Minibinder design against a Ferrimonas TIGR02444 family protein

The target is a TIGR02444 family protein from Ferrimonas, and the sequence used here may be one domain of it.

Target sequence: MQITAEQYWQFSERVWQQHGARQTALELQDQHGLEPNLLLLALLLEQHGQFLEEGQFRLLRDAQAQWCEKMLAPYRQLRRLARNNLPTESYQQMLEVELVMEKRSQQLMLKALNHLRVQSSGDNLTACLRAQDIDPLALPGPMLEQLTHLFRSSEPDLPDTLAG

The starting design, an 86-residue minibinder: MRRDIIDKLFRLLRGLSDDQRRLLINMLKFAREAGASPRLQLGIIVAFAEANSGYDDDDDEFDIIFDIVERMSDDEADDMIRELLN

Predicted structure:
Amino acid sequence: MQITAEQYWQFSERVWQQHGARQTALELQDQHGLEPNLLLLALLLEQHGQFLEEGQFRLLRDAQAQWCEKMLAPYRQLRRLARNNLPTESYQQMLEVELVMEKRSQQLMLKALNHLRVQSSGDNLTACLRAQDIDPLALPGPMLEQLTHLFRSSEPDLPDTLAG
Amino acid sequence: MRRDIIDKLFRLLRGLSDDQRRLLINMLKFAREAGASPRLQLGIIVAFAEANSGYDDDDDEFDIIFDIVERMSDDEADDMIRELLN
């Protein structure tokens, strides 16, 4: 089963519309170093009944690690500085640029995913967190509860397994 | 280096409206004052061009440009920025 870049991005937008999801992901990114795009892919895979081990999630993280280190992470810091230092129109354009950079992170991980063999059972949330050196038991309880809710709450049925 | 794809980036930047060009220059000025590397500045230029080009998901050319940018030294990126903005 092949996930397209458009399916991944559209799924990401739907997840971010869930109450509290974006805030939780931003807190995890800022406080625990979580890459939200890897979490989104873990969730999308789980909704397809597809599971990866921790080592496979590390390969996905690694596929975009240089992009994040050299571009996306420094850009996110720059955008945070800009929030209170640029006019609204300029800040909005910075957000649009950030979306392009986020899409590239997703594309790099999808290319790597095409070389991995998925399993039919597992626990993508735990594997994804551990691949990013995050112990699920070390997270604040409300954060872990929100993450568990996201993975337990079925996304509305996606047509025909996201095959489109 | 894929010269045809780099030429597309030049054309897109020359086609920016006055308002779009002002926004890009202001973003780059802020980025430079905040200490952004030339590579990050060039990445901003490429992402800005993609965001404002009206292209849909058929954007393999921008992937190739980003691959090139990621492999550049800071000196190479600085040279490219000067060419793109002059």

The site is mostly helical and runs from target Q66 to K111. It includes nonpolar residues (W67, M71, L78, V97, V100 and the loop residue L86), basic ones (K70, R104, K111) and acidic ones (E89, E96). Helices 2, 3 and 4 of the binder face it.

All structures and changes in binding described here are computed, and none is measured. Each mutant is made from, and compared with, the best design so far, called the parent. Edits always refer to binder residues.

Mutant 1. It is through R22I, L23I and A47K that the binder is modified, and its predicted affinity falls sharply. In the parent's helix 2, R22 grazes target E89 and L23 rests against target E89 and S90. On helix 3, A47 sits against target V97, V100 and M101. The mutant cannot be placed reliably on the target. A long, charged lysine in alanine's nonpolar spot is a plausible cause, though no edit is isolated.

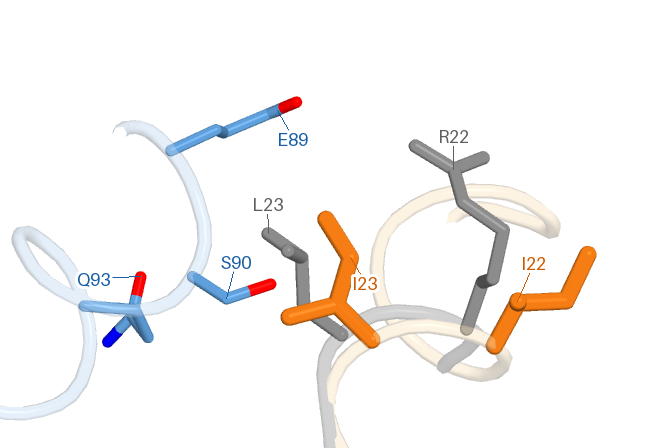
L23I and R22I, laid onto the parent's pose near target E89, S90 and Q93, with old side chains gray, new ones orange and target residues blue. Dashes in these pictures mark polar contacts in a single prediction; some don't hold up in repeat predictions, and the text doesn't count them.

Mutant 2. The predicted effect of R22N, V69W and E70V on binding, judged against the parent, is a reduction. On helix 4, binder E70 lies against target W67 and forms a salt bridge with target R104, whereas valine only brushes target Q66. Binder N22 and W69 lose their predecessors' faint contacts with target E89 and M71, respectively. Valine may be too short to replace what glutamate provides, but the other edits could contribute.

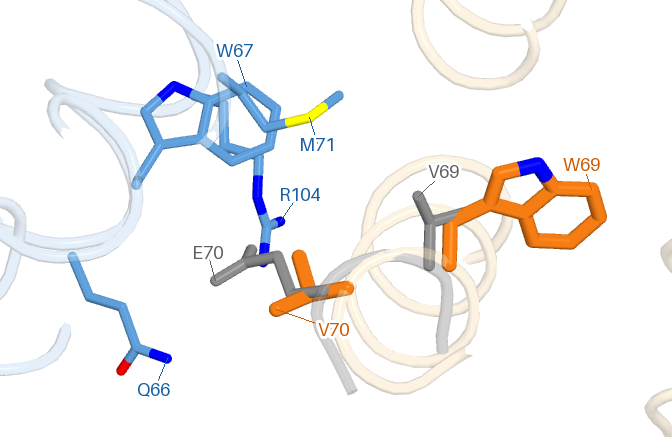
E70V and V69W with target Q66, W67, M71 and R104.

Mutant 3. Annotation for L40K, E50D and D63P: predicted to be strongly affinity-reducing. On the parent's helix 3, L40 nestles against target M71, P74 and Y75, and E50 touches target V100. On helix 4, D63 pairs with target R104 and K111. No dependable pose emerges for the mutant. Lysine brings charge to a nonpolar patch and proline tends to disrupt helices, so either could be responsible.

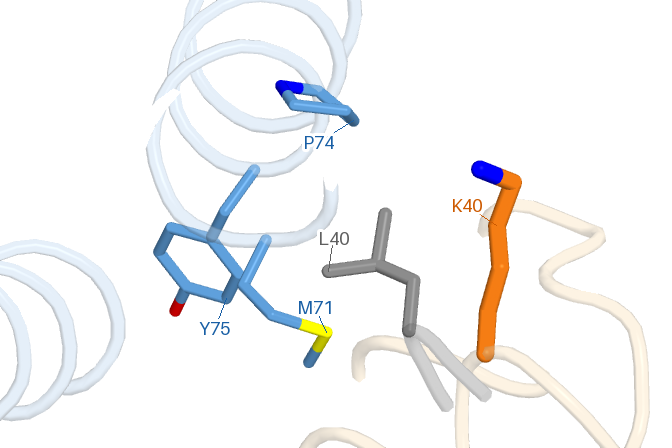
L40K with target M71, P74 and Y75.

Mutant 4. The computed outcome of F30M, A47G and A51E is a large loss of binding to the target. On helix 2, binder F30 covers target L78, L81, A82 and L86; methionine keeps these except L81. Binder G47, lacking alanine's methyl group, only skims target V97 and V100. On helix 3, binder E51 presses a negative charge against target E96, which alanine merely grazes. Thinner packing and repulsion may both play a part.

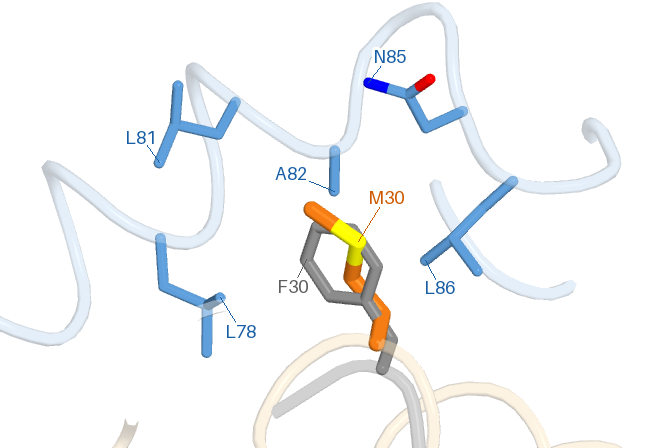
F30M with target L78, L81, A82, N85 and L86.

Mutant 5. If we introduce F30M, A47V and F66Y, the prediction is much looser binding. The parent's F66, on helix 4, lies against target W67, V100 and R104, so F66 and A47 share target V100. Tyrosine adds a hydroxyl and valine adds branched bulk, which could crowd this area. With no trustworthy model of the complex, the loss cannot be assigned to any one edit.

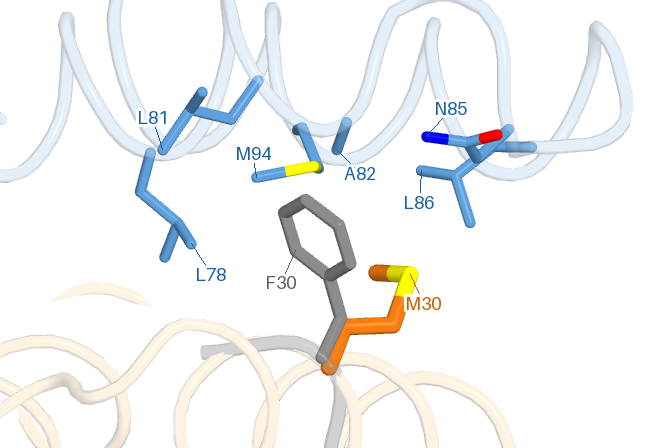
F30M with target L78, L81, A82, N85, L86 and M94.

Mutant 6. With R39Q as the only modification, the binder's predicted affinity rises. On helix 3, binder R39 touches target M71 but holds its positive charge close to target K70. Neutral glutamine keeps the M71 contact and also settles against K70. Relief of charge repulsion is the likely explanation. This mutant becomes the parent.

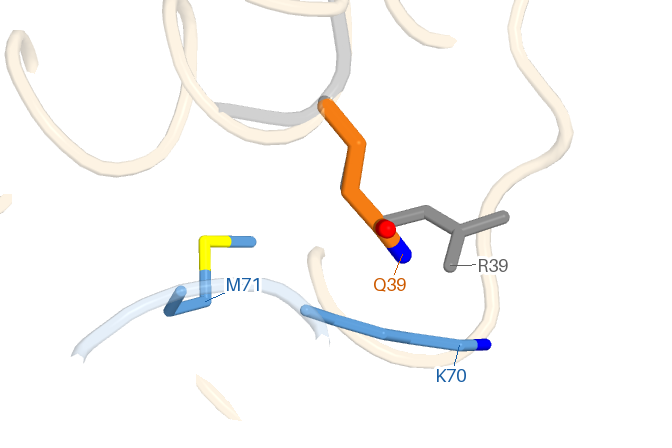
R39Q with target K70 and M71.

Mutant 7. The effect of F30Y, A31R and A34K, all on helix 2, is a large reduction in predicted binding. Binder Y30 hydrogen-bonds to the backbone of target L81 and A82 but gives up the parent's contacts with target N85 and L86. Binder R31 loses alanine's light touch on target L78, while K34 leans more firmly on that leucine. Binder Q39 and L40 also lose target K70 and Y75, respectively, so the new hydrogen bonds may come at the price of a shifted fit.

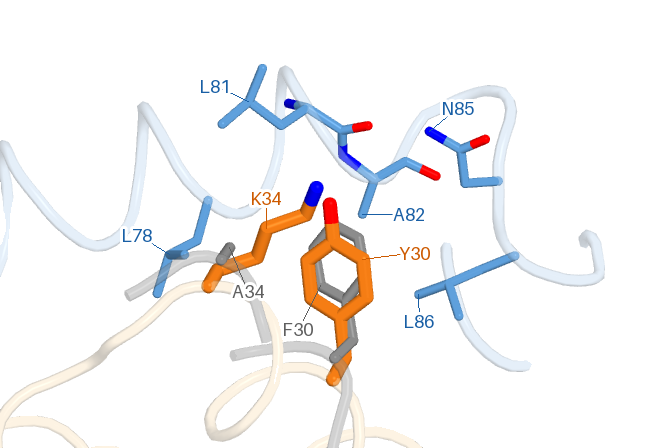
F30Y and A34K with target L78, L81, A82, N85 and L86.

Mutant 8. Annotation for A47L: strongly affinity-reducing in the prediction. Alanine fits against target V97, V100 and M101, but with leucine no reliable complex is found. This single edit shows that a nonpolar side chain is not enough, probably because there is little room. Lysine, valine and glycine here also appear in much poorer mutants, consistent with a space suited to one methyl group.

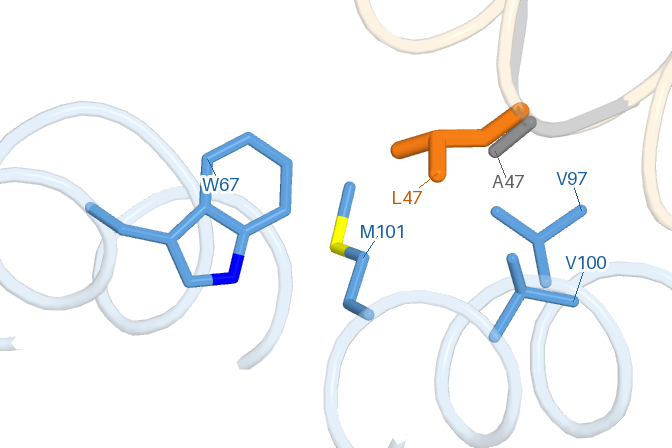
A47L with target W67, V97, V100 and M101.

Mutant 9. The predicted outcome of F30Y, D63N and E70R is a large loss of binding. Binder Y30 keeps phenylalanine's contacts this time and adds a hydrogen bond to the backbone of target L78. Binder N63 trades a salt bridge for hydrogen bonds to target R104 and Q107. Binder R70 hydrogen-bonds to target Q66 but puts positive charge near target R104, formerly glutamate's partner. A poorer charge match around R104 is a reasonable inference.

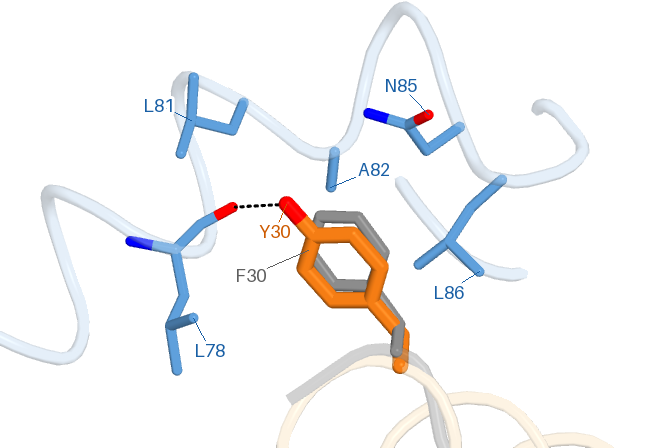
F30Y with target L78, L81, A82, N85 and L86.

Mutant 10. If we introduce E70R alone, we expect much looser binding. Arginine turns to target Q66, abandoning glutamate's contact with target W67, backbone hydrogen bond with target K70 and salt bridge with target R104. Binder Q39 also loses target K70 and M71, and binder A47 loses target V97. A positive side chain seems ill suited to this basic neighborhood. The edit could by itself account for mutant 9, which leaves the effects of F30Y and D63N unresolved.

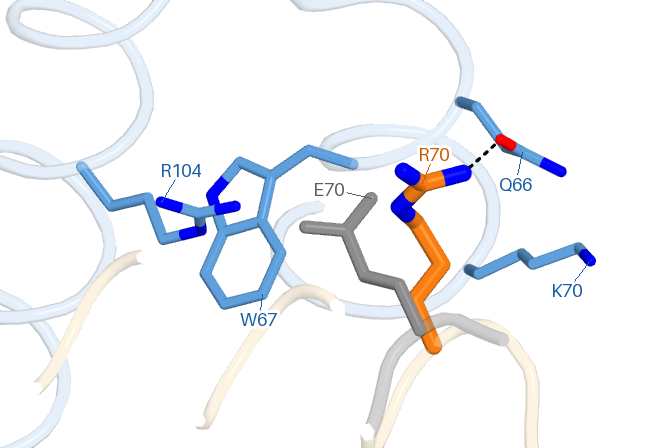
E70R with target Q66, W67, K70 and R104.

Mutant 11. Through M27N, A31Y and D63Y the binder is modified, and its predicted affinity holds roughly steady. On helix 2, binder M27 lies across target Q93, M94 and V97; asparagine instead hydrogen-bonds to target S90. Binder Y31 reaches target L78 and M94, perhaps replacing some of the lost packing. Binder Y63 exchanges the salt bridge to target R104 for a backbone hydrogen bond and rests along target Q107, L108 and K111. Gains and losses may cancel, and the parent stays.

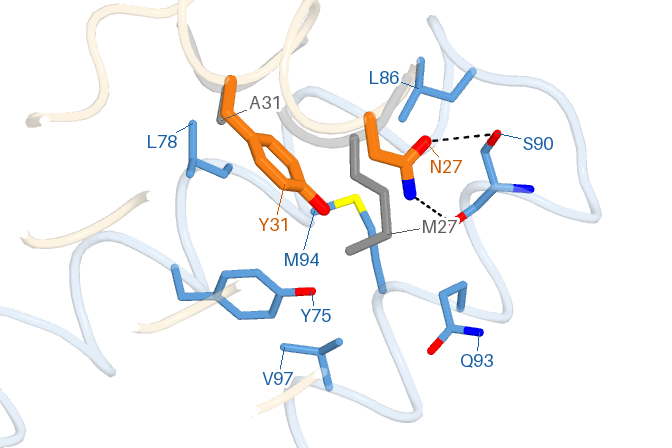
M27N and A31Y with target Y75, L78, L86, S90, Q93, M94 and V97.

Mutant 12. The effect of N26L, F30R and D67Y on modelled binding is about neutral. Binder R30 keeps target L86 and hydrogen-bonds to the backbone of target N85, but leaves target L78, L81 and A82. Nearby, binder L26 gains a contact with L86, where asparagine only brushes target S90. On helix 4, binder Y67 loses aspartate's salt bridge to target R104. Leucine may compensate in part, but the contacts do not explain why these losses cost so little. The parent is kept.

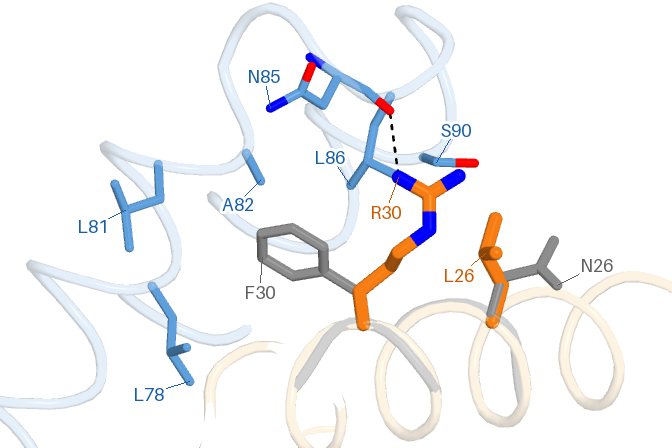
F30R and N26L with target L78, L81, A82, N85, L86 and S90.

Mutant 13. Annotation for Q20K, A34R and E70M: predicted to be affinity-enhancing. On helix 2, binder K20 hydrogen-bonds to target Q93, where glutamine has no lasting contact, and R34 rests on target L78 more firmly than alanine. Binder M70 gives up the salt bridge to target R104 and spreads across target Q66, W67, K70 and M71. A long, uncharged side chain may supply packing that valine cannot, without arginine's repulsion. No edit is isolated, and all three pass into the new parent.

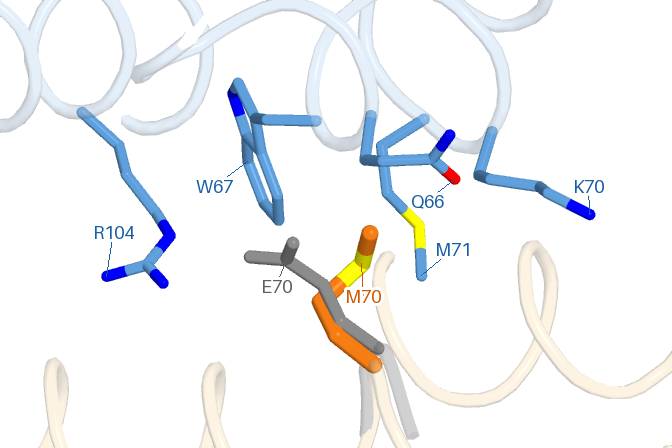
E70M with target Q66, W67, K70, M71 and R104.

Mutant 14. The outcome of L23V, F48L and N52D is no real change in predicted binding. Binder V23 keeps target E89 and S90 and adds Q93. On helix 3, binder L48 retains target Q93 but loses phenylalanine's contact with target V97, which binder A47 regains. Binder D52 drops asparagine's faint contact with Q93. Smaller nonpolar side chains appear tolerable at binder positions 23 and 48, but the edits are not kept.

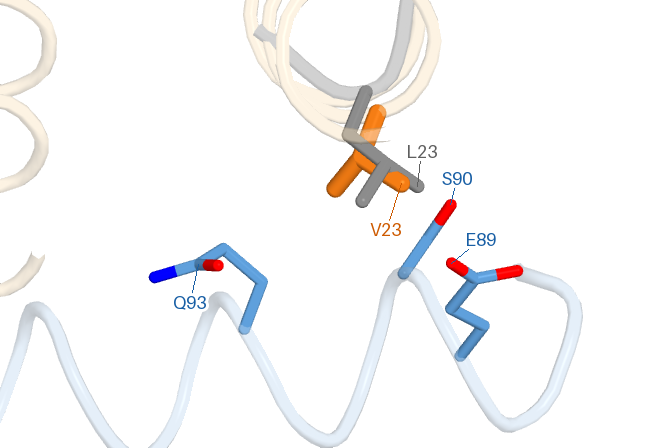
L23V with target E89, S90 and Q93.

Mutant 15. If we introduce R34E, the model shows essentially steady binding. Binder R34 rests on target L78, and glutamate touches both L78 and L81. Since reversing the charge matters so little, the contact probably comes from the side chain's carbon stem. The parent keeps R34.

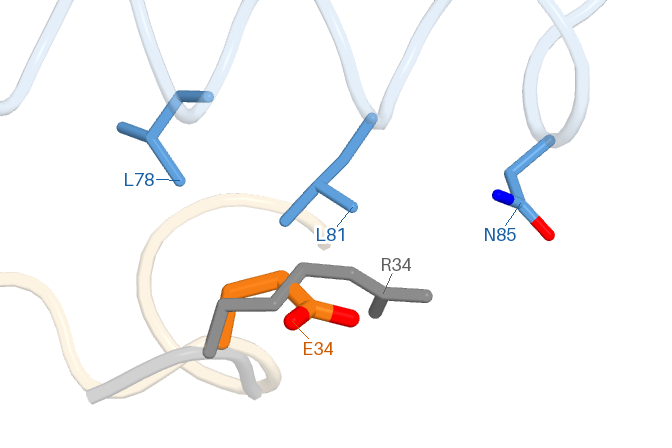
R34E with target L78, L81 and N85.

Mutant 16. The binder is modified through L23I, L40V and A51M, and its computed affinity stays about level. Binder I23 adds target Q93 to leucine's contacts, V40 still meets target M71 and P74, and M51 extends from target E96 to Q93 and V97. Elsewhere, binder M27 loses target V97 and binder A47 trades target M101 for V97. Packing seems to be redistributed, and the parent stays. The result also suggests that L23I is not the main problem in mutant 1.

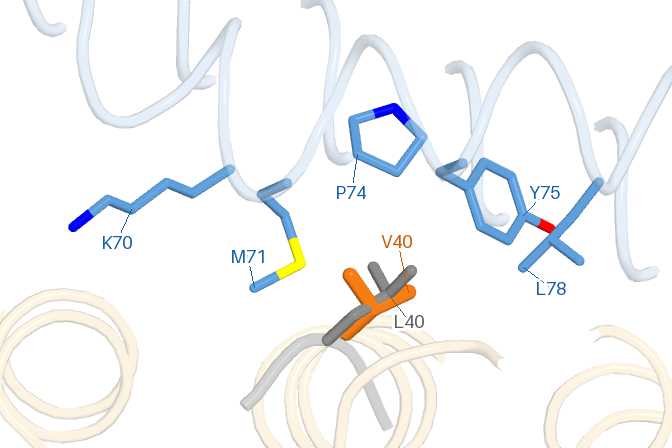
L40V with target K70, M71, P74, Y75 and L78.

Mutant 17. The predicted effect of A51M alone, judged against the parent, is about neutral. Methionine again reaches target Q93 and V97 as well as E96. Binder L23 and L40 gain target Q93 and Y75, respectively, while binder A47 and E50 lose target M101 and V100. Binder position 51 appears to have room for a larger uncharged residue, but filling it may loosen neighboring contacts. The edit is not carried forward.

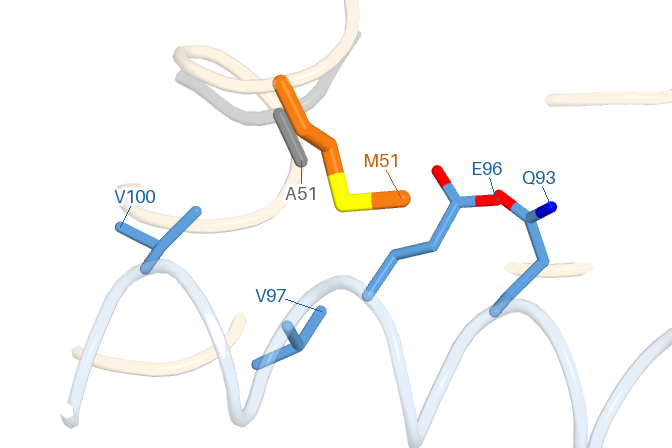
A51M with target Q93, E96, V97 and V100.

The best design overall is mutant 13, which carries Q20K, A34R, R39Q and E70M. It is predicted to bind far better than the starting design, and its interface is modelled with confidence.

Final sequence: MRRDIIDKLFRLLRGLSDDKRRLLINMLKFARERGASPQLQLGIIVAFAEANSGYDDDDDEFDIIFDIVMRMSDDEADDMIRELLN

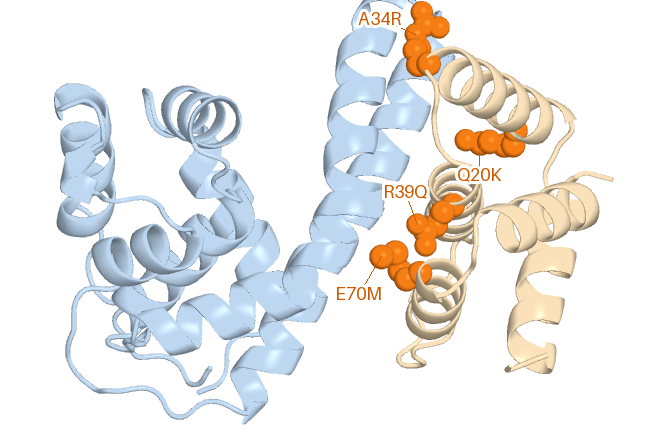
The whole final complex, with the target pale blue, the binder pale orange and side chains that differ from the start as orange spheres.

For this target, the predictions favor a largely nonpolar interface with a close fit at binder position 47. Alanine suits that spot beside target V100 and M101, and every mutant that replaces it fares much worse. Binder L23, M27, F30, L40, I44, F48 and F66 supply most of the surrounding packing. Somewhat smaller nonpolar residues are tolerated at 23, 40 and 48, while M27 and F30 are replaced without predicted loss only alongside new packing nearby.

Near target K70 and R104, the predictions favor uncharged side chains with some reach: glutamine at binder position 39 and, as part of a combined change, methionine at 70. Binder D63 and D67 pair with target R104, though each can be replaced in some combinations. Binder K20 and R22 add polar links to target Q93 and E89, and positions 34 and 51 allow some variety. The clearest things to avoid are extra bulk at binder position 47 and arginine at 39 or 70. Lysine at 40, glutamate at 51 and proline at 63 are also suspect, although each appears only alongside other edits.